# A nanobody on the strands and helices of an ABM domain

Our starting design is a nanobody that lies across both strands and helices of its target, an ABM domain-containing protein from a Gammaproteobacteria bacterium.

Target: MIIVNAKLETNSSNISKIKSEVELIEKETLLEEGCQDYAFSVELNNPNVIRITEKWDNQKALEAHFTTPHMIRFQSVLSDNPVDKITAFFYEAKEVSPQGLDMEAFE

Starting nanobody: QVQLVESGGGLVQPRGSLRLSCAASGFTGTIFRTSWYRQAPGKEREMVSTISWDGRTINYSDSVKGRFTISRDNAKNTVYLHMNSLKPEDTAVYYCNAIFALLRPWGQGTQVTVSS

Predicted starting complex, target first:
């Protein structure tokens, strides 16, 4: 399972310009095979910061995502409406069950 | 502000070797995939080789397979293209491209010329 955490640092004007394109990429990406979650959010205490959370079955699913027409379109939207900074990390992860964990060991 | 800077191009004789470098800067996090493309005069830009962020997925075009090797040095944020057994048809401007989050930055290119 692949987890993606990204952060876009920007401003309210940029957010207004891209918002409809964000709605489109969210809808199309959630229809992709192997996409389990895909969402853009603003920080409650810093509304000029967008957080992007993604959950993919595997690396192959995420690689296919970067070749989709909706991803290519969104990359063009950001080229025309650049943000100030992008930070992104990719994680290979396994979802864990609370029943298999010693909750007292989390200190 | 992701920037890719290619280097290592030049004039080389047939059957010679070159090493191209693609140095990445101005980012925080992981470059998902780095690729080498080339464009000869009057031709479309074509993929040469790709390497994934963990180095486990590598691809080559049929025209360079067995002659070129892509590698990465994560400590230097640099991807290399080792070119061996060079031919006149390898003459092109070589560009690196990256997939970083929602961005696909390109370098400015480096010229490779194979002639006697």
């Amino acid at each position: 399972m692949i987890i993606v955490n990204a952060k876009l640092e920007t401003n309210s004007s940029n957010i207004s310009k891209i918002k409809s394109e964000v709605e489109l990429i969210e809808k199309e990406t959630l229809l992709e095979e192997g996409c389990q979650d895909y969402a853009f959010s603003v920080e409650l205490n810093n509304p000029n910061v967008i957080r992007i959370t993604e959950k993919w079955d595997n690396q192959k699913a995420l690689e296919a995502h970067f070749t989709t027409p909706h991803m290519i379109r969104f990359q063009s939207v950001l080229s025309d409406n650049p943000v100030d900074k992008i930070t992104a990390f990719f994680y290979e992860a396994k979802e864990v069950s609370p029943q298999g964990l010693d909750m007292e060991a989390f200190e | 502000q992701v920037q890719l800077v290619e280097s290592g191009g030049g004039l080389v004789q047939p059957r010679g070797s070159l090493r191209l470098s693609c140095a990445a800067s101005g980012f925080t996090g992981t470059i998902f995939r780095t690729s080498w493309y080339r464009q000869a005069p009057g031709k479309e830009r074509e993929m040469v080789s790709t390497i994934s962020w963990d180095g486990r997925t590598i691809n080559y075009s049929d025209s360079v397979k067995g002659r070129f090797t892509i590698s990465r040095d994560n400590a230097k944020n640099t991807v290399y293209l080792h070119m061996n057994s060079l031919k006149p048809e390898d003459t092109a401007v070589y560009y690196c491209n990256a997939i970083f989050a929602l961005l696909r930055p390109w370098g400015q290119g480096t010229q490779v010329t194979v002639s006697s």

Numbering runs sequentially along each chain and follows no antibody scheme. Every structure and binding effect here is computed, not measured, and may be mistaken.

In CDR1, the binder's T28 and T30 make backbone hydrogen bonds with target A88, F32 rests against a helix, and R33 forms a salt bridge with target E63. In CDR2, R56 pairs with target E92. From CDR3, L102 reaches into a hydrophobic pocket formed by target L8, F40, I52, M71, F74 and L78. All edits are to the binder, and each design is compared with the best so far, the working design.

## The target strand and its neighbours

We begin with T28→S + F32→L. T28 lies against target T87, while F32 touches target Q59, L62, E63 and F90. The pair comes out behind in the prediction. Both new residues keep those partners, and binder W53 gains a hydrogen bond to target Q59. Smaller side chains may fill the space less well, but we cannot separate the two edits.

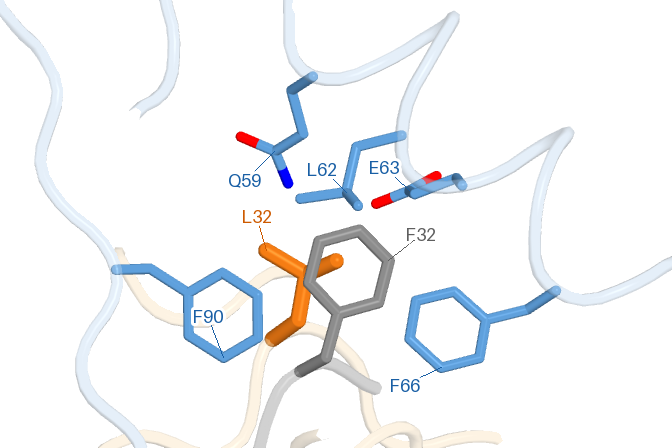
F32→L beside target Q59, L62, E63, F66 and F90, with the old side chain gray, the new one orange and target residues blue. Throughout, dashed lines are the polar contacts of just the one model drawn; a bond that most other predictions lack is treated as absent in the text.

Next, T28→Y alone changes the residue on target T87. The prediction puts it level with the working design, which stays. Tyrosine keeps the backbone bond and also reaches target K85, while binder L102 loses target I52. There seems to be room for a ring, but no net reward.

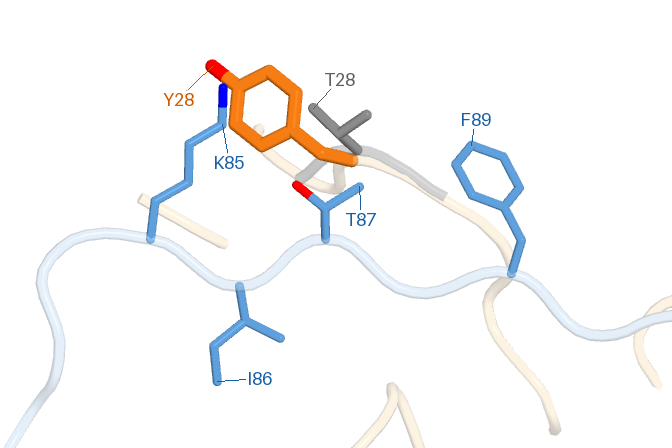
T28→Y with target K85, I86, T87 and F89.

G29→Y + W53→Y changes a glycine that grazes target A88 and F89, and a tryptophan that brushes target Q59. This design falls far behind in the prediction. No reliable pose emerges, so we have no new contacts to read. Crowding at the strand is plausible, though either edit could be responsible.

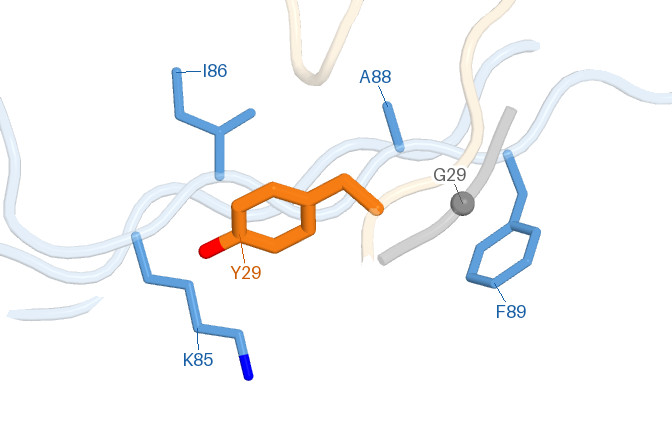
G29→Y, with the variant laid onto the earlier design's pose, near target K85, I86, A88 and F89.

In CDR3, F100→H replaces a ring packed against target I86 and A88. It comes out behind in the prediction. Histidine makes only glancing contact with them, which suggests that this nonpolar patch prefers a larger, greasier ring.

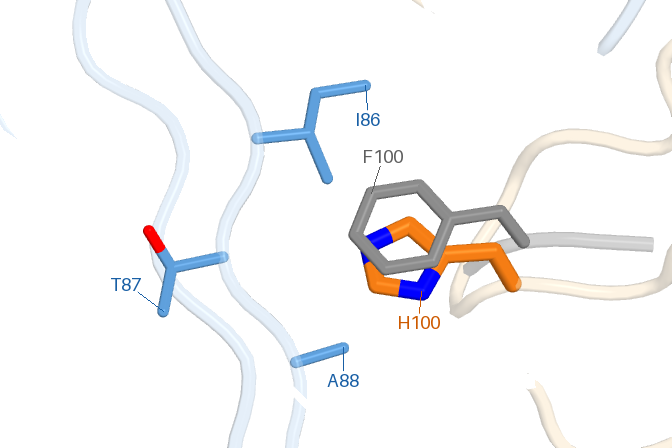
F100→H with target I86, T87 and A88.

G29→I takes the glycine near target A88 and F89 on its own. The prediction leaves it far behind, again without a dependable pose. Position 29 sits between two residues that bond to the target's backbone, so both bulky replacements probably crowd the strand or hinder a loop shape that glycine allows.

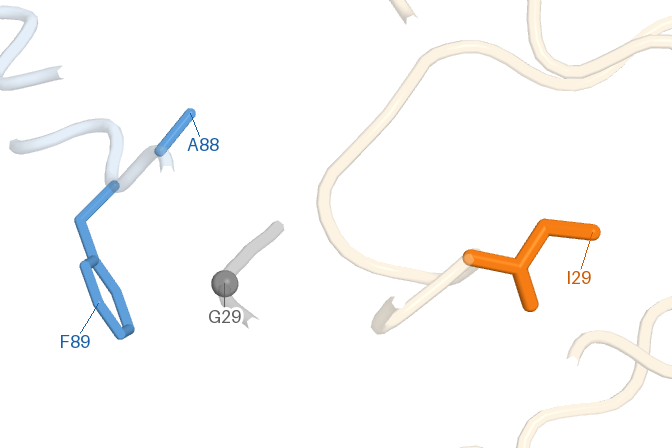
G29→I, with the variant laid onto the earlier design's pose, near target A88 and F89.

## Around target F66 and the strand

I99→E puts a charge where isoleucine touches target F66. It comes out ahead in the prediction and becomes the working design. Glutamate still lies against F66, as its methylene groups allow. Elsewhere, binder T57 gains a hydrogen bond to target Q59, and binder L102 loses target M71. The benefit may be indirect, since position 99 gains no partner.

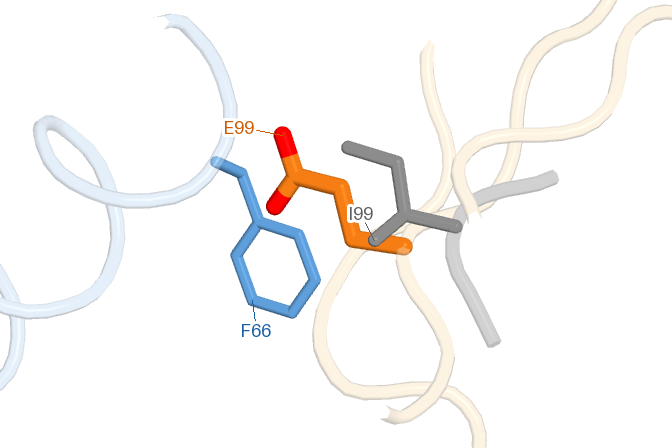
I99→E beside target F66.

On that background comes T28→Y + F32→L. T28 still sits on target T87, and F32 now touches target F66 as well as Q59, L62, E63 and F90. The combination lands far behind in the prediction, and its pose is uncertain. Tyrosine alone was tolerated earlier, and both designs with L32 lose ground, so suspicion falls on removing the phenyl ring, although that edit is never tested alone.

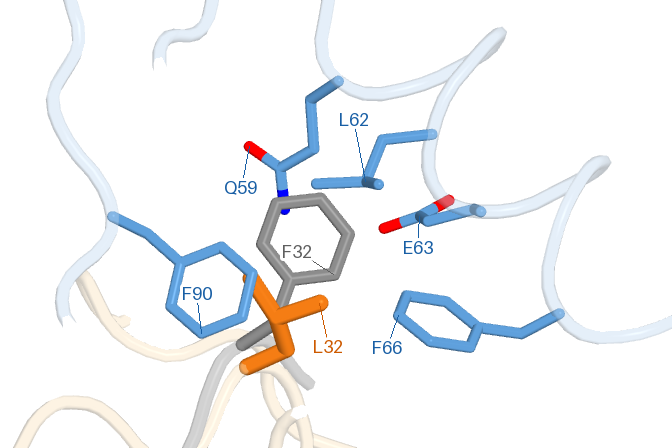
F32→L with target Q59, L62, E63, F66 and F90.

T28→E + R104→I changes the threonine on target T87 and an arginine that touches target F66 and bonds through its backbone to target Q75. In the prediction this pair comes out ahead, and both edits join the working design. E28 keeps the old contacts and adds a salt bridge with target K85. I104 keeps its predecessor's contacts and also packs against Q75. Charge pairing and closer packing could each help, and we cannot divide the credit.

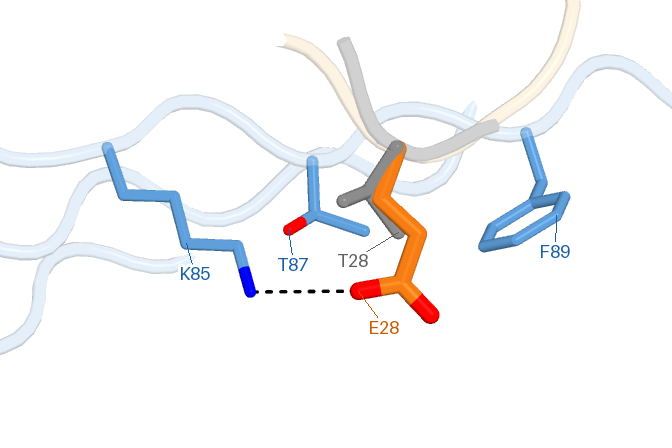
T28→E with target K85, T87 and F89.

F100→Q replaces the ring now resting on target I86, T87 and A88. The prediction places it behind. Glutamine only skims those residues and target F66, and binder W53 loses target E92. As with histidine, a more polar side chain seems to cover this patch poorly.

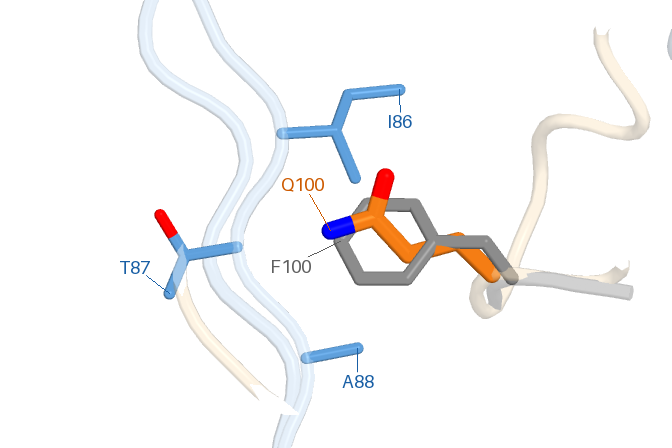
F100→Q with target I86, T87 and A88.

## The charged rim and CDR1

In CDR2, T57→D alters the threonine hydrogen-bonded to target Q59. This design ends up behind in the prediction. Aspartate preserves the bond but brings a negative charge close to target E63, and repulsion is the likely cost.

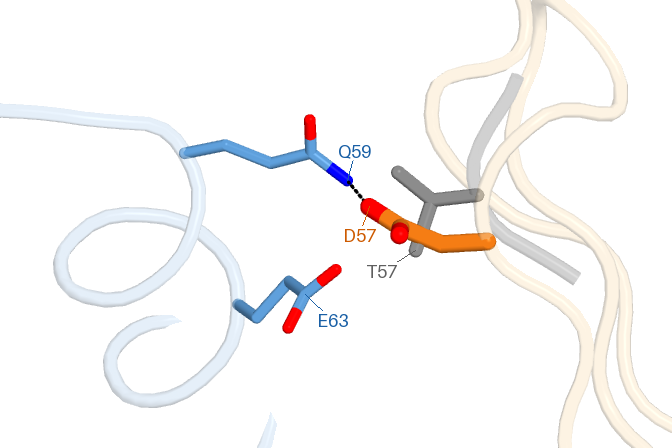
T57→D with target Q59 and E63.

Now consider R33→P + D54→E. R33 leans on target E63 and forms a salt bridge with it, while D54 sits near the like charge of target E92. The result is far behind in the prediction. Neither new residue holds a steady contact, and the pose shifts. Binder F32 leaves target Q59 and L62, binder T30 leaves target F90, and binder V2 meets target V83 and K85. Proline removes a charge and restricts the backbone, which could explain this, but it is not tested alone.

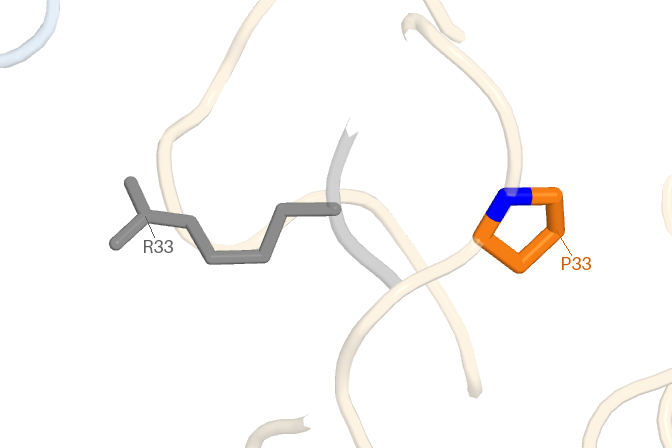
R33→P, with the old binder laid onto the new pose and no target residue close enough to draw.

E28→R + G29→K changes the partner of target K85 and the glycine beside target A88 and F89. It too comes out far behind in the prediction. Neither new residue settles against the target, and binder T30 trades its backbone bond with target A88 for simple packing. Positive charges near K85 may be repelled, but losing the glycine could be enough, given the earlier G29→I result.

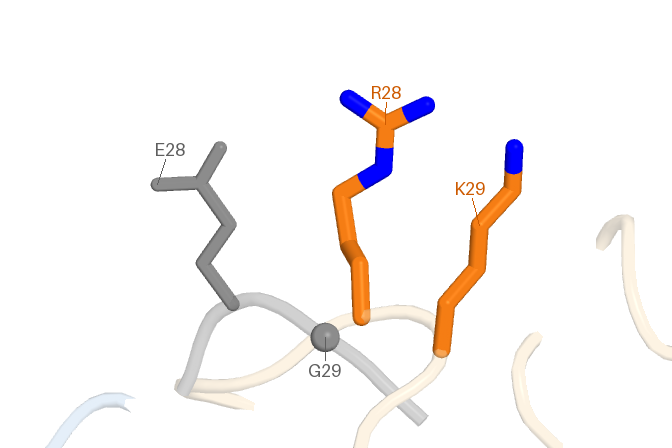
E28→R + G29→K, with the old binder laid onto the new pose and no target residue close enough to draw.

F27→Y adds a hydroxyl to a ring that just brushes target I86. The prediction comes out about even, and we keep F27. Tyrosine finds no lasting contact, though binder T30 gains a hydrogen bond to the backbone of target F90. Position 27 appears peripheral.

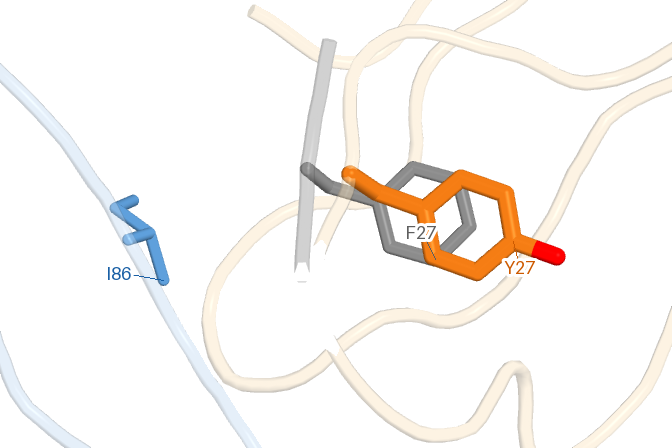
F27→Y near target I86.

## CDR3, the helices and the pocket

E99→T shortens the side chain on target F66 and removes its charge. The prediction puts it far behind. Threonine still touches F66, and binder L102 regains target M71, but binder W53 loses target E92 and binder R33 loses both its packing and its salt bridge with target E63. Perhaps glutamate helps position R33, although the starting design made that bridge with isoleucine at 99.

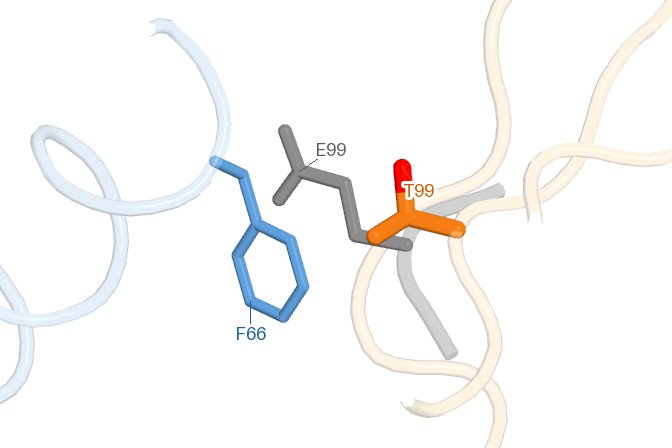
E99→T beside target F66.

L102→V trims the residue in the pocket, where it currently touches target L8, F40, I52, F74 and L78. This comes out ahead in the prediction, so V102 enters the working design. Valine gives up F40, keeps the others and adds a backbone hydrogen bond to target Q75. Binder I104 now reaches target M71, while binder T30 and W53 lose their packing on target F90 and E92, respectively. Binder D54 is also no longer close to E92. The shorter side chain may let the loop seat better against the helix.

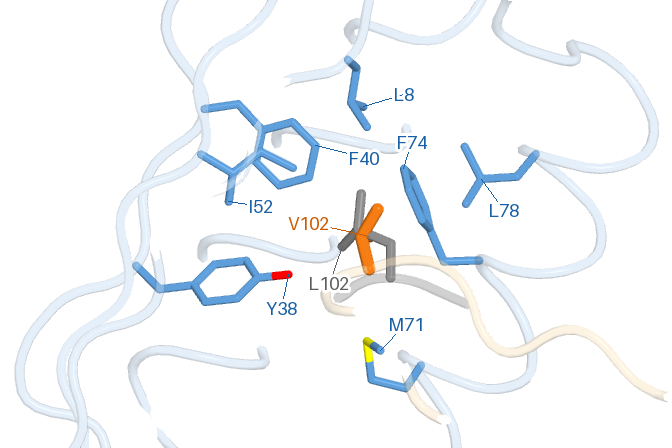
L102→V among target L8, Y38, F40, I52, M71, F74 and L78.

E99→V puts a small hydrophobic residue in place of the glutamate on target F66. It finishes behind in the prediction. Valine keeps that contact, and the binder gains backbone bonds to target D84 and I86. However, binder R33 loses its packing and a hydrogen bond at target E63, and binder T57 lets go of target Q59. Every residue tried at 99 touches F66, so glutamate's advantage probably lies in how it supports other contacts.

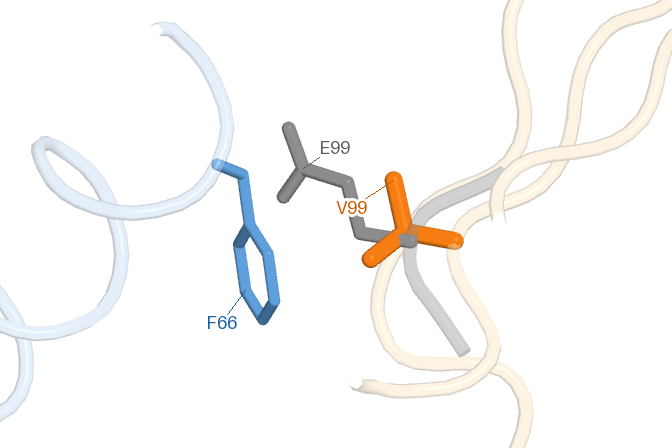
E99→V beside target F66.

I104→E changes the isoleucine lying against target F66, M71 and Q75. In the prediction, it drops far behind. Glutamate retains F66 and Q75, including the backbone bond, but loses M71, while binder E28 gains a backbone bond to target I86. A charge probably suits this largely nonpolar surface poorly, which would also fit the earlier gain when arginine was replaced.

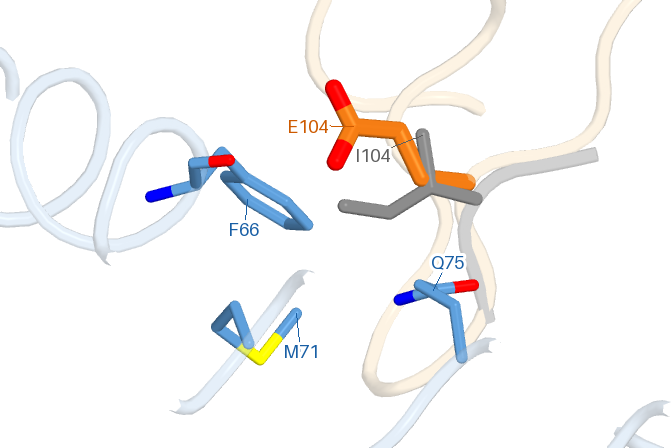
I104→E with target F66, M71 and Q75.

## What the target asks of a binder

The best design carries T28→E + I99→E + L102→V + R104→I. It comes out far ahead of the start in the prediction, with a confidently modelled interface.

Final nanobody: QVQLVESGGGLVQPRGSLRLSCAASGFEGTIFRTSWYRQAPGKEREMVSTISWDGRTINYSDSVKGRFTISRDNAKNTVYLHMNSLKPEDTAVYYCNAEFAVLIPWGQGTQVTVSS

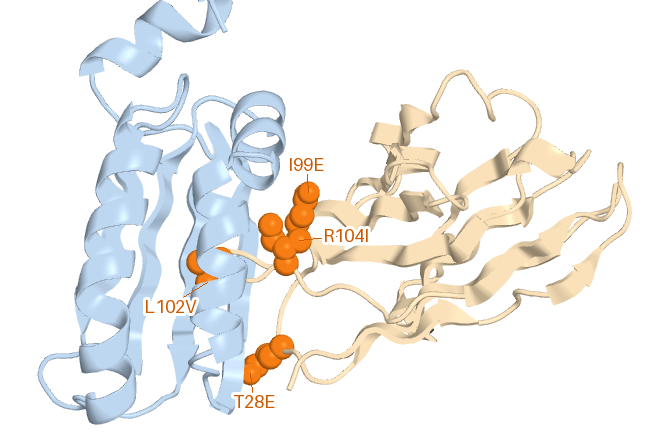
The whole final complex, with the target pale blue, the binder pale orange and the side chains that differ from the start as orange spheres.

Along the target's strand, the predictions favor backbone bonds from binder positions 28 and 30 to target A88, with glycine between them and phenylalanine at 100 covering target I86 to A88. Glutamate at 28 suits target K85, though its benefit is seen only together with I104.

At the helices, they favor keeping the binder's aromatic F32, a positive R33 facing target E63, and a neutral hydrogen-bonding residue at 57 for target Q59. Glutamate is the preferred residue tried at 99, for reasons the contacts only partly explain. Valine at 102 suits the hydrophobic pocket, and isoleucine at 104 suits the surface of target F66 and M71.

They argue against bulk at binder position 29, polar replacements at 100, short uncharged side chains at 99, and negative charge at 57 or 104. Leucine at 32, proline at 33 and arginine at 28 are also suspect, though each appears only alongside another edit.